# Fitting a helical minibinder to a Sulfurimonas response regulator

A binder at this site has to cover a patch of oily side chains while accommodating the acids and bases around it. Burying hydrocarbon is favorable, but burying a charge without a partner is costly. The target is a response regulator from Sulfurimonas sp., possibly just one domain of it, and the binder has 94 residues in two long helices.

Target sequence: MDNGKTKNINELIKKAKNISILYAEDEKLLRERTASFFKKIFADVDVAVDGREALDKYMINKYDIVITDIEMPNMDGLELINNIRKLNKEQEIIINSAYTETEFRSEANKYNVTKYIRKPIEINEIIKILGEYIDKINLLSKKDNGR

Starting binder: QRSIREAERILRKINEYLRRAERPLRELFRRRRRLRRRYRRKRDDDDDDADDDLQQLDIINTLININYYYLRKVRRKNRRAKRILRRLRRRRRR

This is the structural model for those sequences.
């Protein structure tokens, strides 16, 4: 009997081997460095520079998880989330933001988005949050296959 | 007067954020230090699991780079805000 909880990065990588993500972040260097981290974990990582590009990609591709900043030009993260919820109420979405100083959480909760990855990133929190979503996605995939 | 109060409010928010944000980076450095010791021990013993530790070190180094870049950016904003506030206060006293 185990907890089923992901304890370390290597366990996370093993579980994430067929998981795809869409990552939206408007700041170039932060986007590139954070995408490099995600590419070490996930099989497929698409990036977007703002909510508009993210939504355009979302409408023509399938992603297991969407990870988005809030403050972005053209379409911010809350607008992106709203549009995704019109298309799929069950899409797994994580907010990656320096949000200790903002009140956007109440609005994100209206869209059933309750999971956050902080800036700067806390390694234990990111393992827990990503592990929970990956475990849920893999479980649903296993049920679809039946046996 | 309004400019000074607004600058002070912004500076207080940045300072509070910096105090909370440095902890994740310190935790990454502590974790890297422990993992380097474990990796070296496994490498010296020809343990096949040394590659798992090396993979974890690569990811920890990537996270350190992300967080260090972000904190450096916030620290620059803090210094700029301090300079603006000092200038506003000097002009007020004249």
């Amino acid at each position: 009997m185990d907890n089923g909880k992901t304890k370390n990065i290597n366990e996370l990588i093993k579980k994430a081997k067929n998981i795809s993500i869409l990552y939206a972040e408007d700041e170039k260097l932060l986007r590139e460095r954070t995408a490099s981290f995600f590419k070490k974990i996930f099989a497929d990582v698409d990036v977007a520079v703002d909510g508009r590009e993210a939504l355009d990609k979302y409408m023509i591709n399938k992603y297991d998880i969407v990870i988005t900043d809030i403050e972005m030009p053209n379409m911010d993260g809350l607008e992106l989330i709203n549009n995704i919820r019109k298309l799929n109420k069950e899409q797994e979405i994580i907010i990656n933001s320096a949000y200790t100083e903002t009140e956007f959480r109440s609005e994100a909760n209206k869209y059933n988005v309750t999971k956050y990855i902080r800036k700067p990133i806390e390694i234990n929190e990111i393992i827990k949050i990503l592990g929970e979503y990956i475990d849920k996605i893999n479980l649903l995939s296993k049920k679809d296959n039946g046996r | 007067q309004r400019s000074i109060r607004e600058a002070e409010r912004i500076l207080r928010k940045i300072n509070e954020y910096l105090r909370r944000a440095e902890r994740p980076l310190r935790e990454l450095f502590r974790r890297r230090r422990r993992l380097r010791r474990r990796y070296r021990r496994k490498r010296d013993d020809d343990d096949d699991d040394a590659d798992d530790d090396l993979q974890q070190l690569d990811i920890i180094n990537t996270l350190i780079n992300i967080n260090y870049y972000y904190l450096r950016k916030v620290r620059r904003k803090n210094r700029r805000a301090k300079r603006i506030l000092r200038r506003l206060r000097r002009r007020r006293r004249r």

All structures and outcomes here are computed, and none has been tested experimentally. Each mutant is compared with the template, the best design so far. Swaps are always in the binder.

## The edge around target Pro120 and Ile123

The first mutant is Y17Q/Q56E/N67F. Tyr17 lies against target Ala98, Thr100 and Pro120, and Gln56 against Ile9 and Asn10. Tyr17 and Asn67 hydrogen-bond to the target backbone at Lys119 and Ile121, respectively. The set is predicted to be harmless, and the template stays. Both bonds disappear, but Phe67 covers Pro120 and Ile121, perhaps compensating.

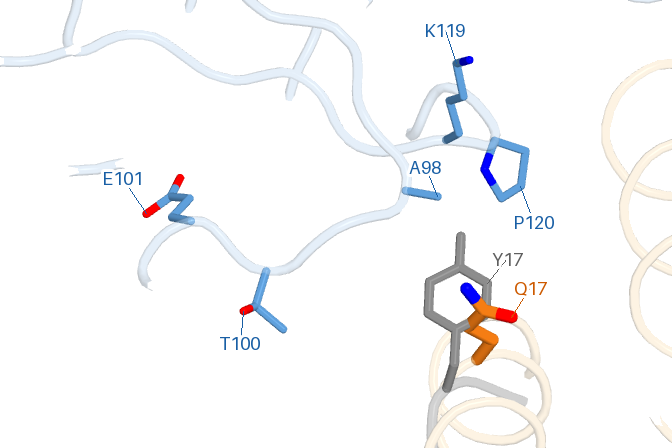
Y17Q near target Ala98, Thr100, Lys119 and Pro120, with the old side chain gray, the new one orange and target residues blue. Throughout, dashed lines are the polar contacts of just the one model drawn; the text counts only contacts that most of the models share.

In A21V/R31L/N65F/N67T, Ala21 and Asn67 start beside target Pro120, Asn65 grazes Arg33, and Arg31 touches Ile123 while hydrogen-bonding to Asn124. The result is a poorer predicted binder. Leu31 finds no lasting partner, Thr67 lacks the backbone bond, and binder Ile66 loosens from target Phe37 and Ile121. Together these losses probably outweigh Phe65's firmer contact with Arg33.

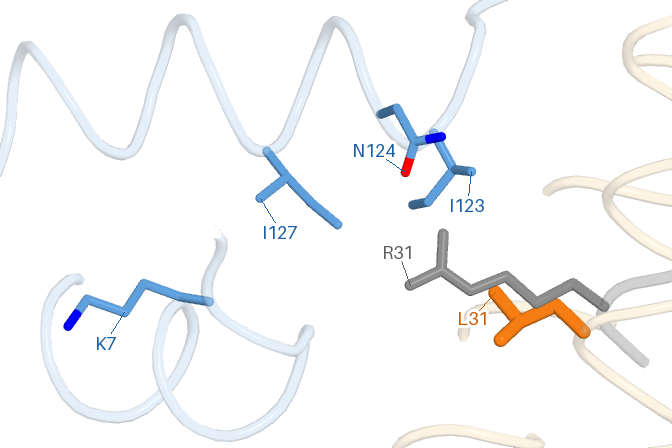
R31L near target Ile123 and Asn124.

R31K/I59Q/I60Q/Y70H revisits Arg31. Of the others, Ile59 nestles among target Ile9, Ile13, Phe37 and Lys40, Ile60 brushes Ile123, and Tyr70 covers Lys119 and Pro120. The combination is predicted to be harmful. Lys31 misses Asn124, Gln59 keeps only Ile9, and His70 trades Pro120 for Leu30. Binder Lys73 gains salt bridges, apparently too little to offset the thinner packing.

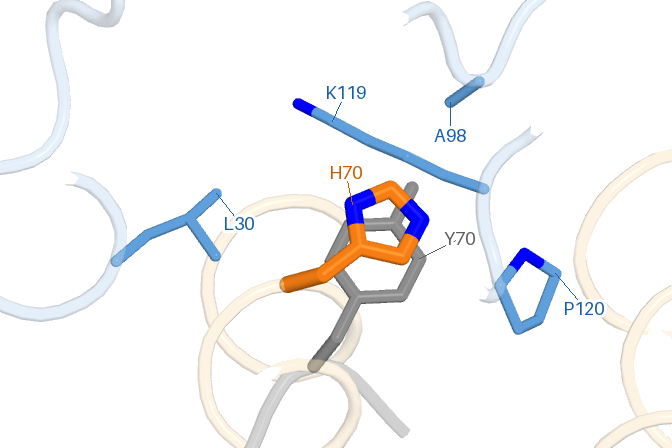
Y70H near target Leu30, Lys119 and Pro120.

Next comes K13G/Q55E/L63Y. Binder Lys13 has no regular partner, Gln55 touches target Ile13, and Leu63 sits among Phe37, Ile121 and Ile123. This is a far poorer predicted binder. Tyr63 keeps those neighbors and bonds to the Ile121 backbone, while binder Asn67 loses that bond and Glu55 makes only glancing contact. Glycine may also weaken the first helix, so no single swap can be blamed.

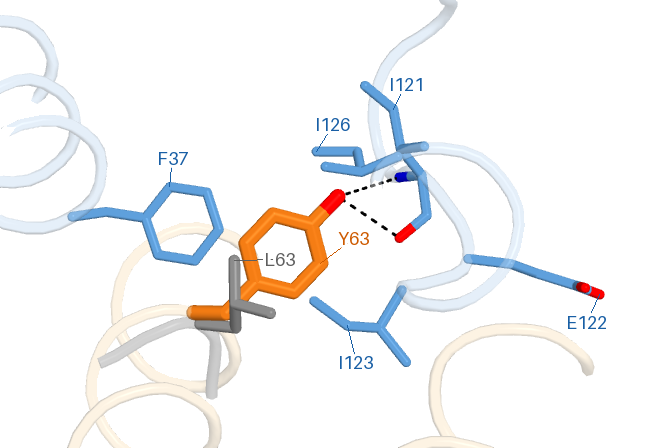
L63Y among target Phe37, Ile121, Ile123 and Ile126.

## The target helix bearing Arg33 and Phe37

T62A/Y69A/R93G shortens three side chains. Thr62 meets target Phe37 and Lys40, Tyr69 spreads over Leu29, Leu30 and Arg33 and hydrogen-bonds to Glu27, and Arg93 is away from the interface. The mutant is a better predicted binder and becomes the template. Ala62 keeps both neighbors and Ala69 keeps the leucines, while binder Asn65 and Arg72 settle against target Arg33 and Leu29. Less bulk may let the helices fit more closely.

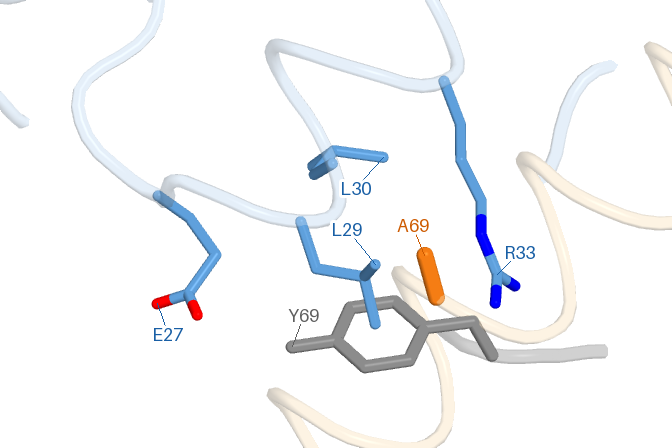
Y69A beside target Glu27, Leu29, Leu30 and Arg33.

In E27Y/Q56S/I59Q, binder Glu27 initially skims target Ile123, Gln56 touches Asn10, and Ile59 occupies its hydrophobic niche. These swaps are predicted to be harmless but are not kept. Ser56 loses contact and Gln59 gives up most of the niche. New hydrogen bonds, from Gln59 to target Asn10 and from Tyr27 to Asn124, may balance that.

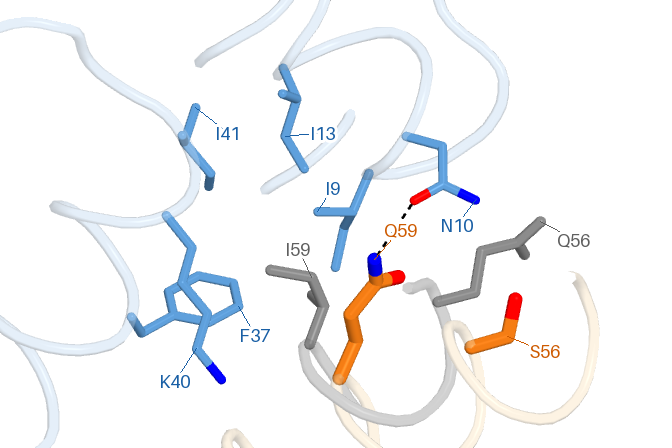
I59Q and Q56S near target Ile9, Asn10, Ile13 and Phe37.

A62N/N67M/K77D replaces the alanine beside target Phe37 and Lys40, the asparagine bonded to Ile121, and a lysine paired with Glu71. Here the predicted effect is harmful. Asn62 keeps its neighbors, but Met67 retains only Pro120 and Asp77 cannot pair with another acid. Binder Leu63 and Ile66 also slip off Ile121, suggesting a looser center.

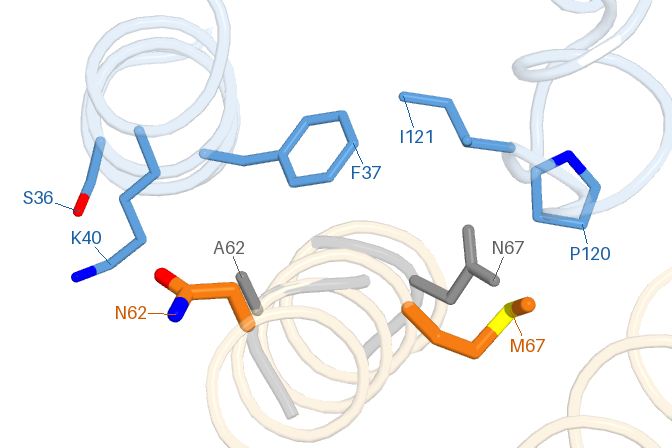
A62N and N67M near target Phe37, Lys40, Pro120 and Ile121.

Before the swaps A21Y/I66Q/R72M/R76S, Ala21 grazes target Pro120, Ile66 contacts Arg33, Thr34, Phe37 and Ile121, Arg72 rests on Leu29, and Arg76 pairs with Glu27. A poorer predicted binder results. Tyr21 presses on Pro120, and Gln66 bonds to Thr34 but leaves Phe37, while Met72 and Ser76 disengage. Burying an amide and losing a salt bridge are both plausible costs.

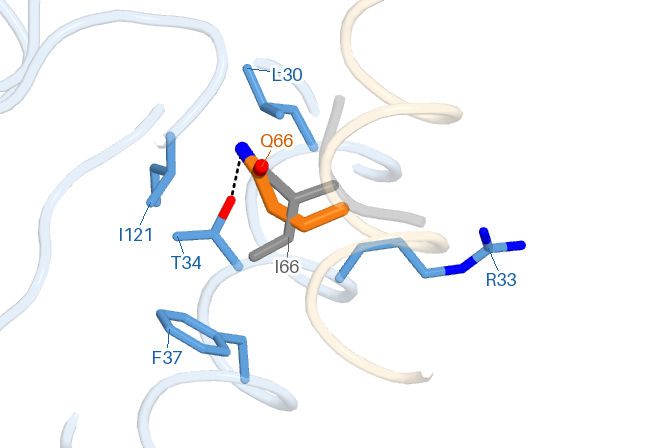
I66Q among target Leu30, Arg33, Thr34, Phe37 and Ile121.

P24K/D58Q/I66W changes the same isoleucine, along with Pro24, which lies against target Pro120 and Glu122, and Asp58, which pairs with Lys40. The mutant is predicted to be very harmful. Lys24 gains a salt bridge to Glu122 and Gln58 loses the one to Lys40. Trp66 reaches target Phe38 and Ile126, yet binder Leu28 and Arg31 leave Ile123. The large ring may wedge the binder out of position.

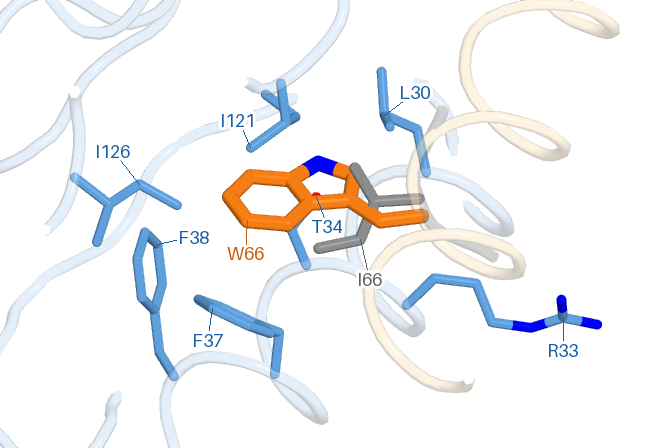
I66W near target Thr34, Phe37, Phe38, Ile121 and Ile126.

## The hydrophobic patch and its charged border

In E16M/L28F/I59V, Glu16 starts at the fringe of target Thr100, Leu28 on Ile123, and Ile59 in its niche. Predicted binding is essentially unchanged, as is the template. Val59 holds only Ile9 and Phe37, while Phe28 extends to Ile121, so lost and gained packing may cancel.

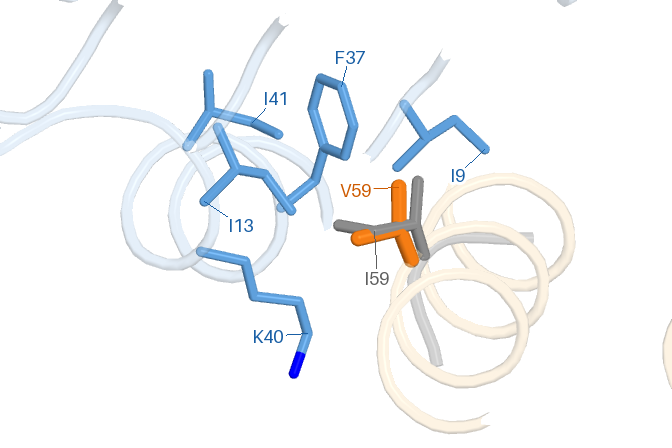
I59V near target Ile9, Ile13, Phe37 and Lys40.

R31W/I66V/Y68Q/A69S alters the arginine at target Ile123 and Asn124, the central isoleucine, a tyrosine skimming Arg33, and the alanine on Leu29 and Leu30. This too is predicted to be harmless, and is set aside. Val66 keeps Arg33 and Thr34, and Ser69 bonds to Arg33. Trp31 loses the Asn124 bond but, unlike leucine or lysine, still covers Ile123, which may be what matters there.

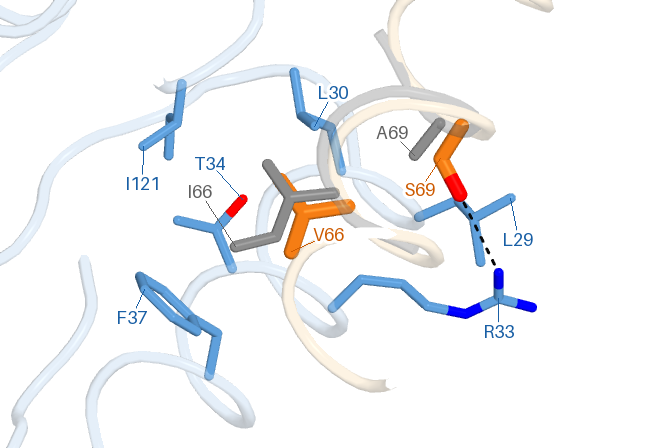
I66V and A69S near target Leu29, Arg33, Thr34 and Phe37.

Y17Q/N65G/I66V/K77R again shortens Ile66. In this template, Tyr17 touches target Ala98 and bonds to Thr100, Asn65 lies against Arg33, and Lys77 pairs with Glu71. The set is predicted to be helpful and becomes the template. Gln17 keeps Ala98, Gly65 retains a backbone hydrogen bond to Arg33, Val66 touches Arg33, Thr34 and Phe37, and Arg77 preserves the salt bridge. These contacts do not explain the gain, and Y17Q and I66V each appeared earlier in neutral mutants.

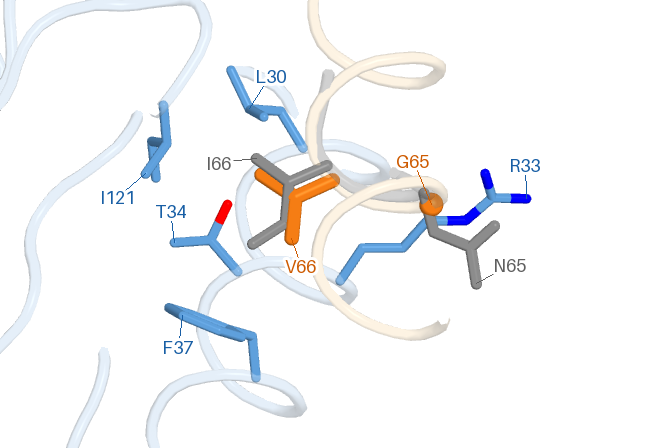
I66V and N65G near target Arg33, Thr34 and Phe37.

I59V/G65K/N67F/K73F replaces the niche isoleucine, the glycine at target Arg33, the asparagine bonded to Ile121, and a lysine bridging Glu25, Asp26 and Asp69. The mutant is an equally good predicted binder and is not adopted. Phe73 forfeits the bridges but removes a positive charge beside target Lys119. Phe67 again covers both Pro120 and Ile121, possibly replacing the hydrogen bond with packing.

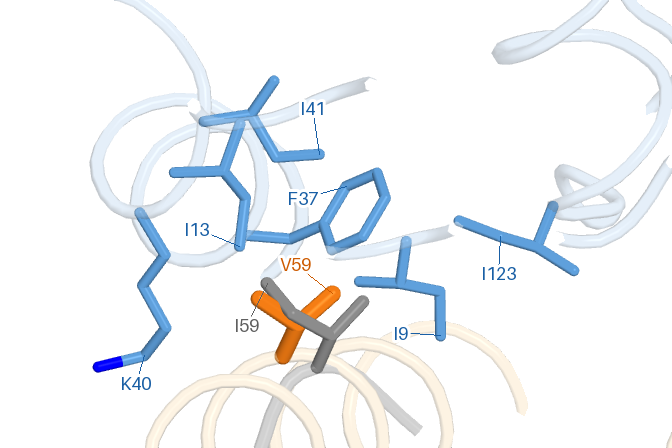
I59V near target Ile9, Ile13 and Phe37.

I59V/L63Y/K73F repeats two of those swaps and changes Leu63, still among target Phe37, Ile121 and Ile123. It is predicted to be harmless, leaving the template in place. Tyr63 adds Ile126 and bonds to the Ile121 backbone. Tyrosine can therefore fit, and the earlier large drop probably involved its companion swaps or that template's bulkier surroundings.

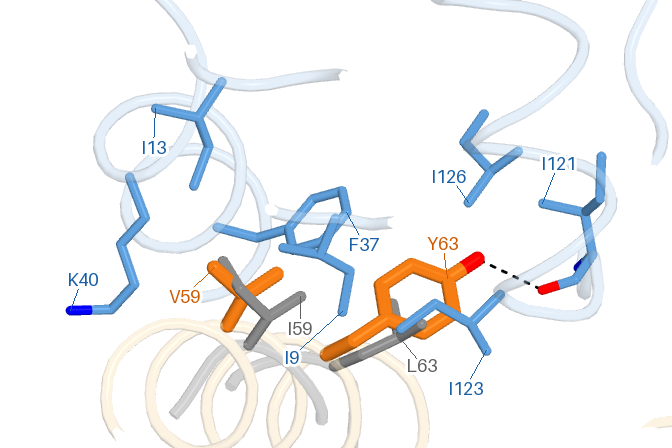
I59V and L63Y near target Ile9, Phe37, Ile121, Ile123 and Ile126.

R20D/D44R/L63F/R72P changes the same leucine, plus Arg20 on target Tyr99, Arg72 on Leu29, and Asp44, which has no regular partner. The outcome is a much poorer predicted binder. Asp20 pairs with target Arg118 and Phe63 keeps leucine's neighbors, but Pro72 disengages and binder Asn67 loses its backbone bond. Proline, lacking a backbone NH, may disrupt the second helix, though the swaps cannot be separated.

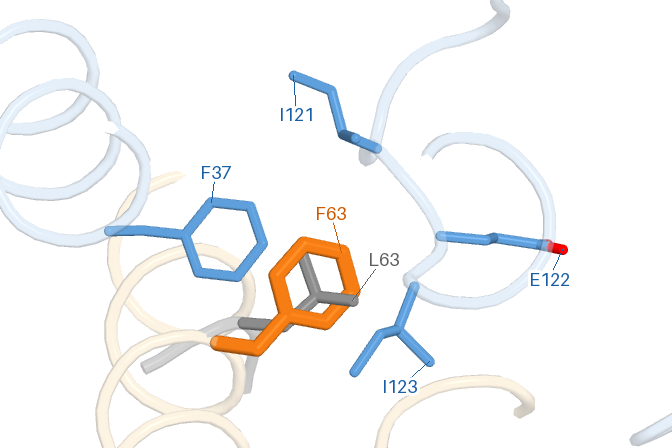
L63F among target Phe37, Ile121, Glu122 and Ile123.

## The whole interface

The best design carries T62A/Y69A/R93G and Y17Q/N65G/I66V/K77R. It is a better predicted binder than the starting design, with a confidently modelled interface.

Final binder: QRSIREAERILRKINEQLRRAERPLRELFRRRRRLRRRYRRKRDDDDDDADDDLQQLDIINALIGVNYAYLRKVRRRNRRAKRILRRLRRRRGR

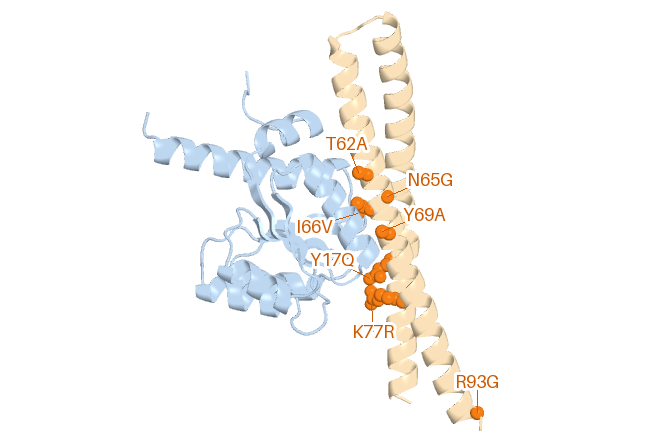
The final complex, with the target pale blue, the binder pale orange and side chains that differ from the start as orange spheres.

The predictions favor a hydrophobic stripe at binder positions 59, 63 and 66, covering target Ile9, Ile13, Phe37, Ile121 and Ile123. Isoleucine or valine suits 59 and 66, and leucine suits 63, where tyrosine is sometimes tolerated. Small residues at 62, 65 and 69 accompany the gains, although no swap was tested alone.

At the edges, the predictions favor keeping Ala21 and Tyr70 by target Pro120, asparagine or phenylalanine at 67, and a side chain at 31 that covers Ile123, such as arginine or tryptophan. Binder Asp58 complements target Lys40, and basic residues at 76 and 77 complement Glu27 and Glu71, whereas the salt bridges from 73 appear dispensable.

Tryptophan or glutamine at 66, proline at 72 and charge reversal at 77 appear only in poorer predicted binders and are best avoided. Above all, be wary of new contacts that come at the expense of the binder's hold on target Ile121 and Ile123.